The target is an RNA 2',3'-cyclic phosphodiesterase from Paracoccaceae.

Target sequence: MRSFLALPLPDDLAAQLAGFAGRLRVGRAMPEENIHLTLAFLGEQPVQALEDLNTELEVWRAPPATVDLAGLITMGGVVPSVLALKADGVDALHNQVKQVIRRAGITLPHRRFRGHVTLARLPHTPTANDAPALGRALEAHGAIRYPTVTLDTLSLYRSDLRPDGARYQRLADYPLRG

Starting binder sequence: MLGLSKDEFERIVKLLIEVKKQKGDADDFQDFVKKNGFDVEIKDKDIAIFIGYIAKNPEYAKYLE

Computed backbone of the complex, before any changes:
């Protein structure tokens, strides 16, 4: 089962970000229901490993995250695969979540963590027209900023590949309490 | 261009192509530039210029897959 941990955004903010992503006309904009702040990709995991992770997360405690969403970034390799909104304020939470994942017996590759909200998926083979569109969006909106938000729920998602894109199913919620 | 000499720009392009030829990668473009000893800041908007340059050259564009 392909899965990840993320912070859901308030409905109004998710709608606002999806609308913004659509207006950029860069890549394939994320639909509102897929907008979230990613904390950890788990990849393909056996159901037992996810059950063990659920058990660990149910007893784990962490405070809500105060998050700043500001700035457009590119991610996902030397040829970027993702246009995202930079998310600051989640590094400590990410590190705690990594420890919980390890306690559940899940070993993940070592990757540099960059808090972000994916706005659009970029083509794997960019054409000569794709690069200028990306460049214009980054030039025009690169310094975009949203009000500080407090996020109080960690969620476990299932990710399913579909012909029309990935589908996300929210499997469990874990309240973040002070 | 981008605060880079023409030679620095072309060296970054050729190094990226060599990495893609070897099926290599990096976490992101900035990580790639830093790890390969270029002491310059490449902003996300500037990445589009490198990608556009590569995409316009058929010899290089085949390695973007």

Every structure and every verdict on binding here is a computed prediction, and none has been measured.

The first mutant carries p.Asp31Glu in the binder's second helix, where Asp31 has no lasting contact with the target. The mutation is predicted to be tolerated, with about the same result as before, and the starting design remains the incumbent. Glu31 finds no partner either. Keeping the charge while lengthening a side chain that stays clear of the target probably changes little.

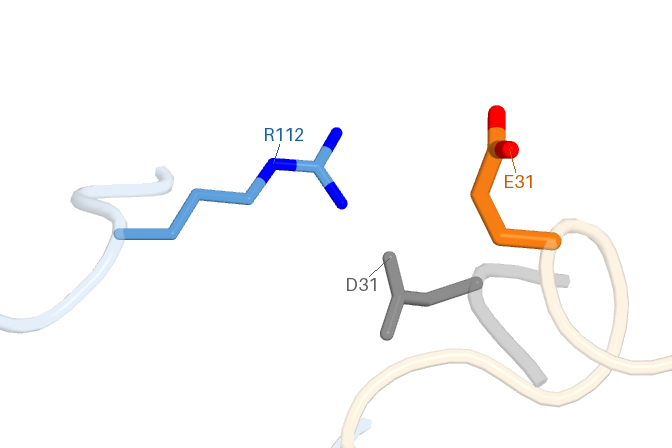
The site of p.Asp31Glu with target Arg112, showing the old side chain in gray, the new one in orange and the target in blue. In every panel, a dashed line is a polar contact in that particular model; the discussion ignores those that don't recur across predictions.

The second mutant combines p.Phe29Asn, p.Ala48Gly and p.Glu65Leu. All three original residues only graze the target: Phe29 at Gly77 and Val78, Ala48 at Ala131 and Gly135, and the terminal Glu65 at Thr125. The result is a large predicted loss, and the mutations are dropped. The binder can no longer be placed reliably on the target. Removing an aromatic ring from the second helix and putting a flexible glycine in the third could both unsettle the fold, but their effects cannot be separated.

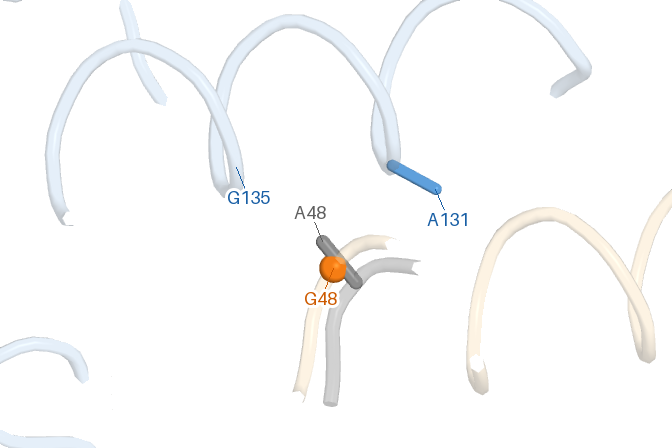
The site of p.Ala48Gly with target Ala131 and Gly135.

Next come p.Leu16Ser, p.Asp28Glu and p.Phe32Leu. Binder Leu16 and Phe32 both rest against Val78 in a target loop, while Asp28 forms salt bridges with target Arg112 and Arg114. The modelled interaction gets much weaker, and the incumbent stays. No dependable binding arrangement emerges. Since Glu28 keeps the negative charge, the likelier cause is the loss of hydrophobic bulk around target Val78.

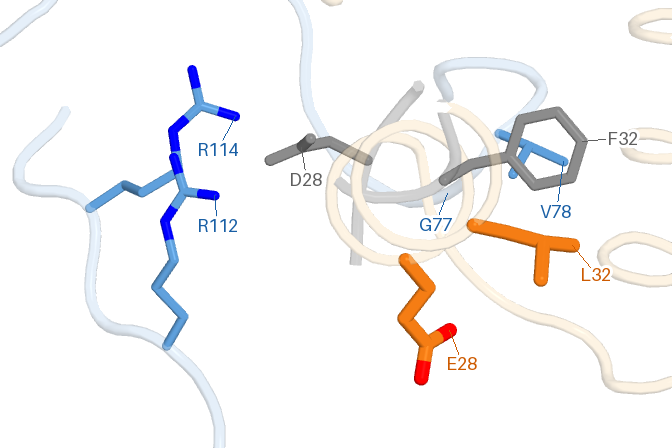
The sites of p.Asp28Glu and p.Phe32Leu, with the mutant overlaid on the incumbent's pose, beside target Gly77, Val78, Arg112 and Arg114.

The fourth mutant brings together p.Lys14Glu, p.Lys45Ser and p.Ala55Leu. Lys14 is away from the interface. In the third helix, Lys45 lies against target Leu138 and forms a salt bridge with target Glu139, while Ala55 just brushes the target loop of Pro126, Thr127 and Ala128. The set is predicted to be advantageous, and this mutant becomes the incumbent. Glu14 remains out of contact, Ser45 touches both target helix residues and hydrogen-bonds to Glu139, and Leu55 settles against target Pro126 and Ala128.

The contacts around target Val78 also reorganize. Binder Val19 now meets it, Gly24 makes a backbone hydrogen bond with it, and Lys20 reaches the neighboring target Val79. In exchange, the binder gives up the hydrogen bonds from Asp25 to target Val78 and from Asp27 to target Gly77, along with the salt bridge from Asp28 to target Arg114. Fuller nonpolar coverage of both target loops may explain the gain, though no single mutation can be credited.

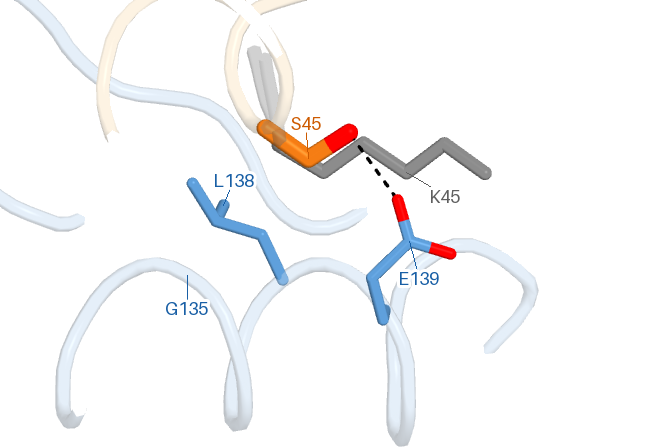
The site of p.Lys45Ser with target Gly135, Leu138 and Glu139.

The fifth mutant has only p.Lys34Asp, at a position in the second helix that does not engage the target. It gives a predicted gain and is carried forward. Asp34 makes no steady contact either, so the contacts do not explain the result. An indirect effect of reversing the charge is possible.

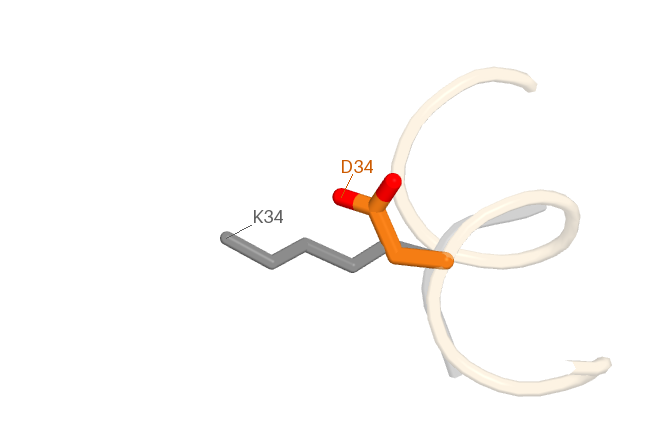
The site of p.Lys34Asp, with no target residue near enough to draw.

The sixth mutant carries p.Leu16Phe, p.Val19Ile, p.Asp44Asn and p.Leu55Ala. Leu16 and Val19 both lean on target Val78. Asp44 hydrogen-bonds to target Thr74, including its backbone, and touches target Leu138, while Leu55 covers target Pro126 and Ala128. The combination is predicted to be severely damaging and is not kept.

The binder shifts on the target. Phe16 reaches target Val78 and Val79, and Ile19 still meets Val78, but Asn44 retains only the side-chain hydrogen bond to target Thr74. Ala55 loses target Pro126, and binder Ala48 parts from target Leu134. Larger residues in the first helix may displace the binder just as the third helix loses some of its hold.

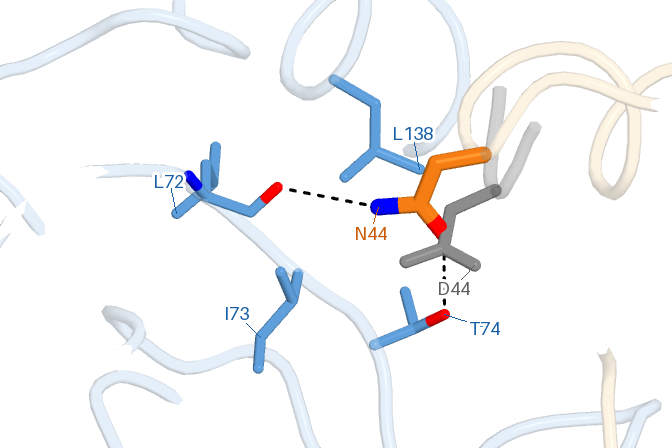
The site of p.Asp44Asn with target Leu72, Ile73, Thr74 and Leu138.

The seventh mutant tests p.Ala48Gln alone. Ala48 sits in the third helix, against Leu134 of the target helix. A large predicted loss follows, leaving the incumbent unchanged. Gln48 contacts target Leu134 and Gly135, but the binder moves from its previous position. In this sequence background, the longer side chain apparently cannot be accommodated without disturbing the overall fit.

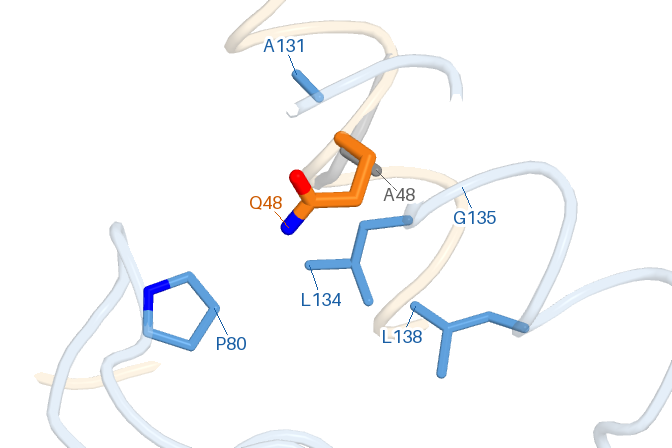
The site of p.Ala48Gln with target Pro80, Ala131, Leu134, Gly135 and Leu138.

The eighth mutant pairs p.Val33Ile with p.Asp44Asn and p.Leu55Ala. Val33 has no target partner, whereas Asp44 holds target Thr74 and Leu138, and Leu55 lies over target Pro126 and Ala128. The modelled interaction gets weaker, so these mutations are set aside.

Ile33 stays out of contact, and Asn44 merely skims target Ile73, Thr74 and Leu138, without the hydrogen bonds. Ala55 touches target Thr127 and Ala128, binder Ile51 and Leu64 take up target Pro126, and Ala48 again loses target Leu134. Both mutants carrying Asn44 lack the bond to the Thr74 backbone, which fits a carboxylate being the better acceptor there. However, both also carry Ala55, so either mutation could be responsible.

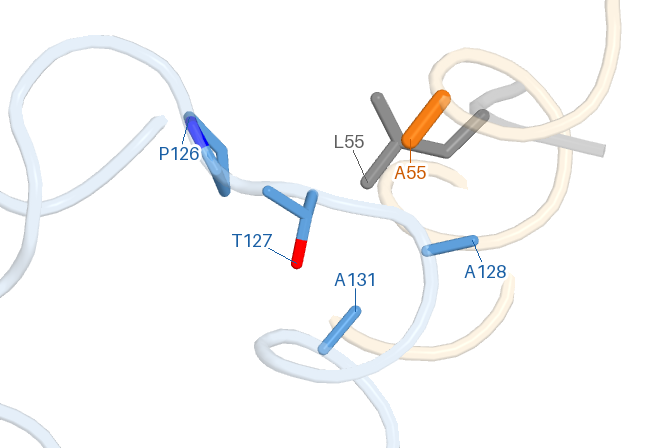
The site of p.Leu55Ala with target Pro126, Thr127, Ala128 and Ala131.

In the ninth mutant, p.Leu16Gln replaces a leucine of the first helix that presses against target Val78. This is predicted to be highly damaging, and Leu16 is retained. The mutant has no trustworthy placement on the target. Glutamine is similar in size but polar, which suggests that this position needs a hydrophobic side chain, whether to cover the valine or to support the binder's own fold.

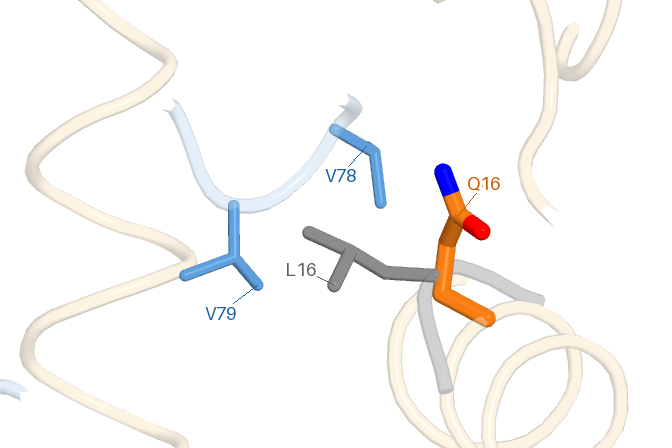
The site of p.Leu16Gln, with the mutant overlaid on the incumbent's pose, beside target Val78 and Val79.

The tenth mutant introduces p.Phe29Trp, where the incumbent's phenylalanine lies against target Val78. The modelled interaction becomes far weaker, and the mutation is discarded. Trp29 keeps that contact and adds a hydrogen bond to the backbone of Val78. Some starting contacts return: binder Asp27 with target Gly77, Asp28 with target Arg114, and Phe32 with target Val78. However, binder Val19, Lys20 and Gly24 all lose their hold on the target loop. The larger ring seems to draw the loop toward the second helix at the expense of more useful contacts.

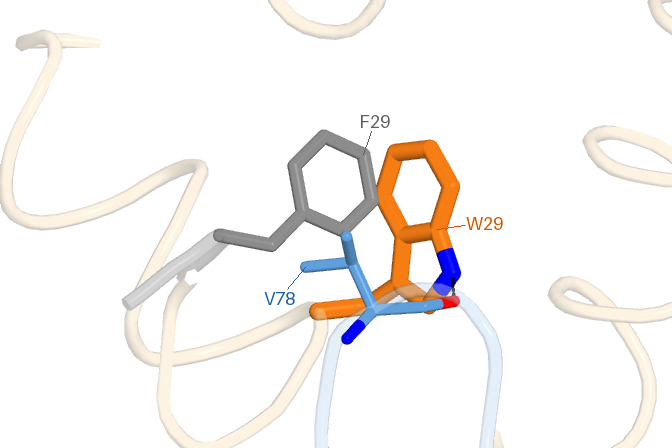
The site of p.Phe29Trp, with the incumbent overlaid on the mutant's pose, beside target Val78.

The eleventh mutant carries p.Val19Pro, at another first-helix residue touching target Val78. The predicted loss is large, and the incumbent stands. Pro19 makes no stable contact, and binder Leu16, Lys20 and Gly24 also disengage from the loop. New contacts from binder Asp27 to target Gly77, Phe32 to target Val78 and Asp44 to target Ile73 do not compensate. Proline cannot donate a helical backbone hydrogen bond, so it probably distorts the stretch that presents these residues.

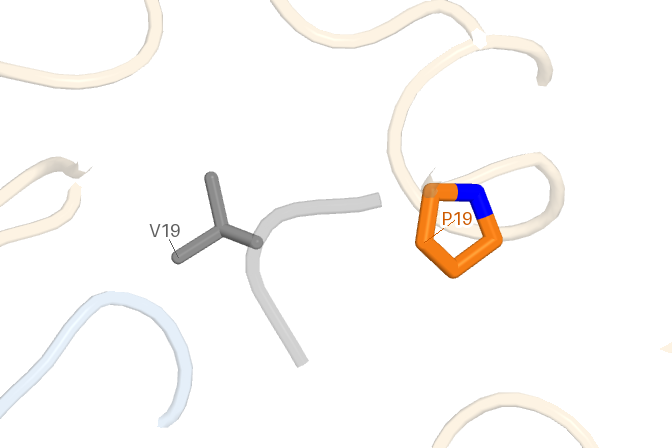
The site of p.Val19Pro, with the incumbent overlaid on the mutant's pose and no target residue near enough to draw.

The twelfth mutant has p.Lys20His, replacing a lysine that rests on target Val79. The modelled interaction gets stronger, making this the new incumbent. His20 touches the same valine, so no new partner accounts for the gain. A compact, largely uncharged ring may suit that nonpolar surface better than a flexible, charged chain.

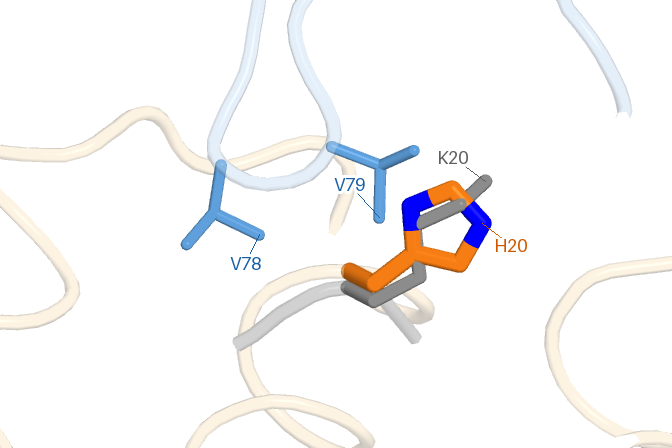
The site of p.Lys20His with target Val78 and Val79.

The thirteenth mutant combines p.Leu16Met, p.His20Val, p.Asp27Trp and p.Leu55Tyr. In the incumbent, Leu16 and His20 meet target Val78 and Val79 respectively, Asp27 forms a salt bridge with target Arg112, and Leu55 spans target Pro126 to Ala128. Together the mutations are predicted to be very damaging, and none is adopted. The binder's position becomes uncertain. Tryptophan cannot supply the salt bridge and tyrosine may crowd the target loop, but too much changes at once to assign a cause.

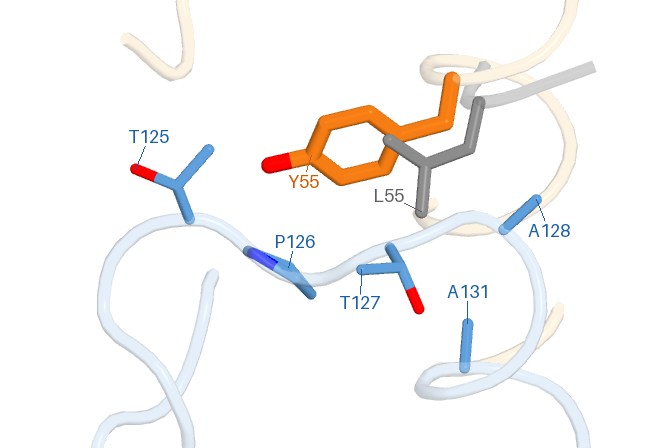
The site of p.Leu55Tyr with target Thr125, Pro126, Thr127, Ala128 and Ala131.

The fourteenth mutant carries p.Asp25Ser, p.Asp27Gln, p.Ile47Phe and p.Leu55Ile. Asp25 lies beside target Gly77, Asp27 pairs with target Arg112, Ile47 touches target Val78, and Leu55 covers target Pro126 to Ala128. The outcome is a steep predicted loss, so the incumbent is kept. No convincing complex is obtained. Plausible contributors include the missing charge opposite target Arg112, an oversized ring beside target Val78 and the different branching of Ile55.

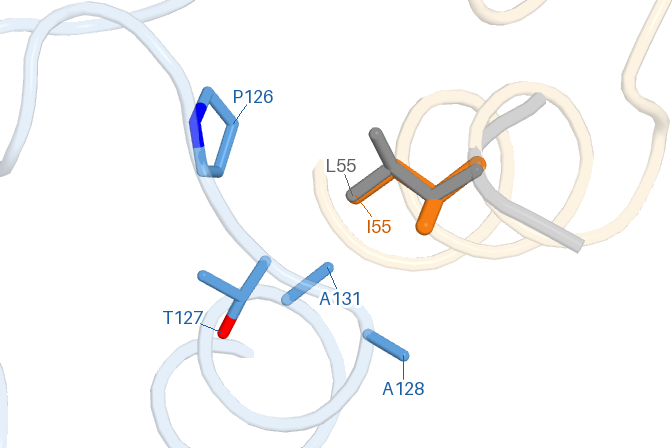
The site of p.Leu55Ile with target Pro126, Thr127, Ala128 and Ala131.

The fifteenth mutant consists of p.Asp25Gly, p.Leu55Met and p.Leu64Ile. Asp25 contacts target Gly77, Leu55 sits on target Pro126 to Ala128, and Leu64, in the fourth helix, lightly touches target Val79 and Thr125. The modelled interaction weakens greatly, and the set is rejected. Again the binder has no well-defined place on the target. Glycine may loosen the binder loop that follows Gly24, or methionine may fit less well than leucine, but neither is tested alone.

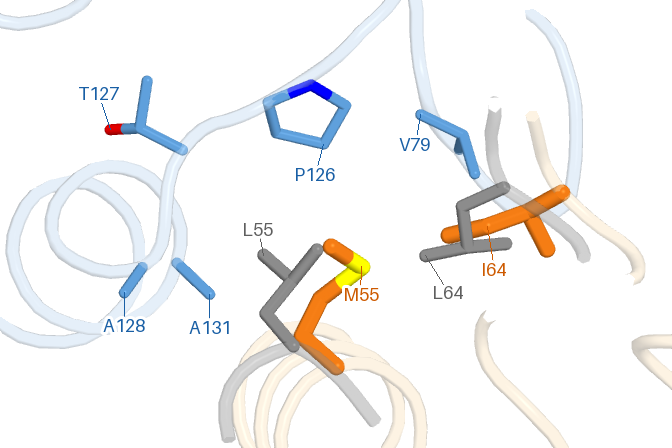
The sites of p.Leu55Met and p.Leu64Ile with target Val79, Pro126, Thr127, Ala128 and Ala131.

The sixteenth mutant joins p.Lys6Asp, p.Ile12Val and p.Gln22Lys to p.Ala48Gln. The first three positions lie in the first helix without steady target contacts, and Ala48 touches target Leu134. The combination yields a predicted gain and becomes the incumbent.

Asp6, Val12 and Lys22 remain off the interface, while Gln48 contacts target Leu134 and Gly135. Binder Lys43 gains a salt bridge with target Glu139, although binder Asp46 also comes close to that like charge. Gln48 has the same partners as in the seventh mutant, where it brings a large predicted loss, so its own contacts do not explain the reversal. The accompanying mutations, or the His20 acquired in between, may allow the binder to accommodate it.

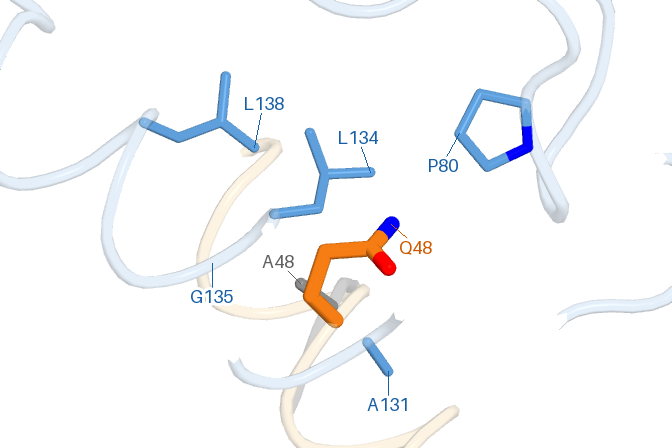
The site of p.Ala48Gln with target Pro80, Ala131, Leu134, Gly135 and Leu138.

This mutant is the best design overall, with a confidently modelled interface and a large predicted gain over the start. It carries p.Lys6Asp, p.Ile12Val, p.Lys14Glu, p.Lys20His, p.Gln22Lys, p.Lys34Asp, p.Lys45Ser, p.Ala48Gln and p.Ala55Leu.

Final binder sequence: MLGLSDDEFERVVELLIEVHKKKGDADDFQDFVDKNGFDVEIKDSDIQIFIGYILKNPEYAKYLE

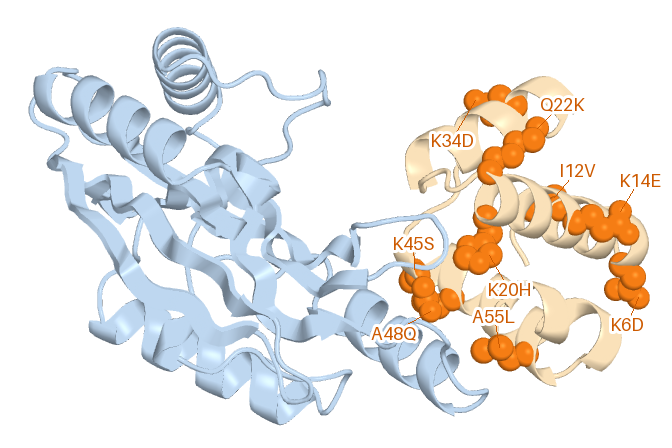
The whole final complex, with the target in pale blue, the binder in pale orange and the side chains that differ from the start as orange spheres.

The predictions favor a binder that encloses target Val78 and Val79 in a closely fitted, mostly nonpolar pocket. Binder Leu16, Val19, Phe29 and Ile47 surround the first valine, Gly24 bonds to its backbone, and His20, Ile51 and Leu64 meet the second. Single mutations give the clearest guidance here: prefer histidine to lysine at 20, and avoid polar glutamine at 16, proline at 19 and bulky tryptophan at 29.

Around that pocket, the favored design has aspartate at 44 for target Thr74, aspartate at 27 for target Arg112, and Ser45 and Lys43 for target Glu139. Leucine at 55 covers target Pro126 to Ala128, and every mutant replacing it is predicted to be worse. These preferences are less certain because they come from combined mutations. Glutamine at 48, facing target Leu134 and Gly135, should not be moved into another background unchecked. Above all, the predictions argue against adding a local contact at the cost of shifting the binder or loosening the first helix's hold on the target's valine loop.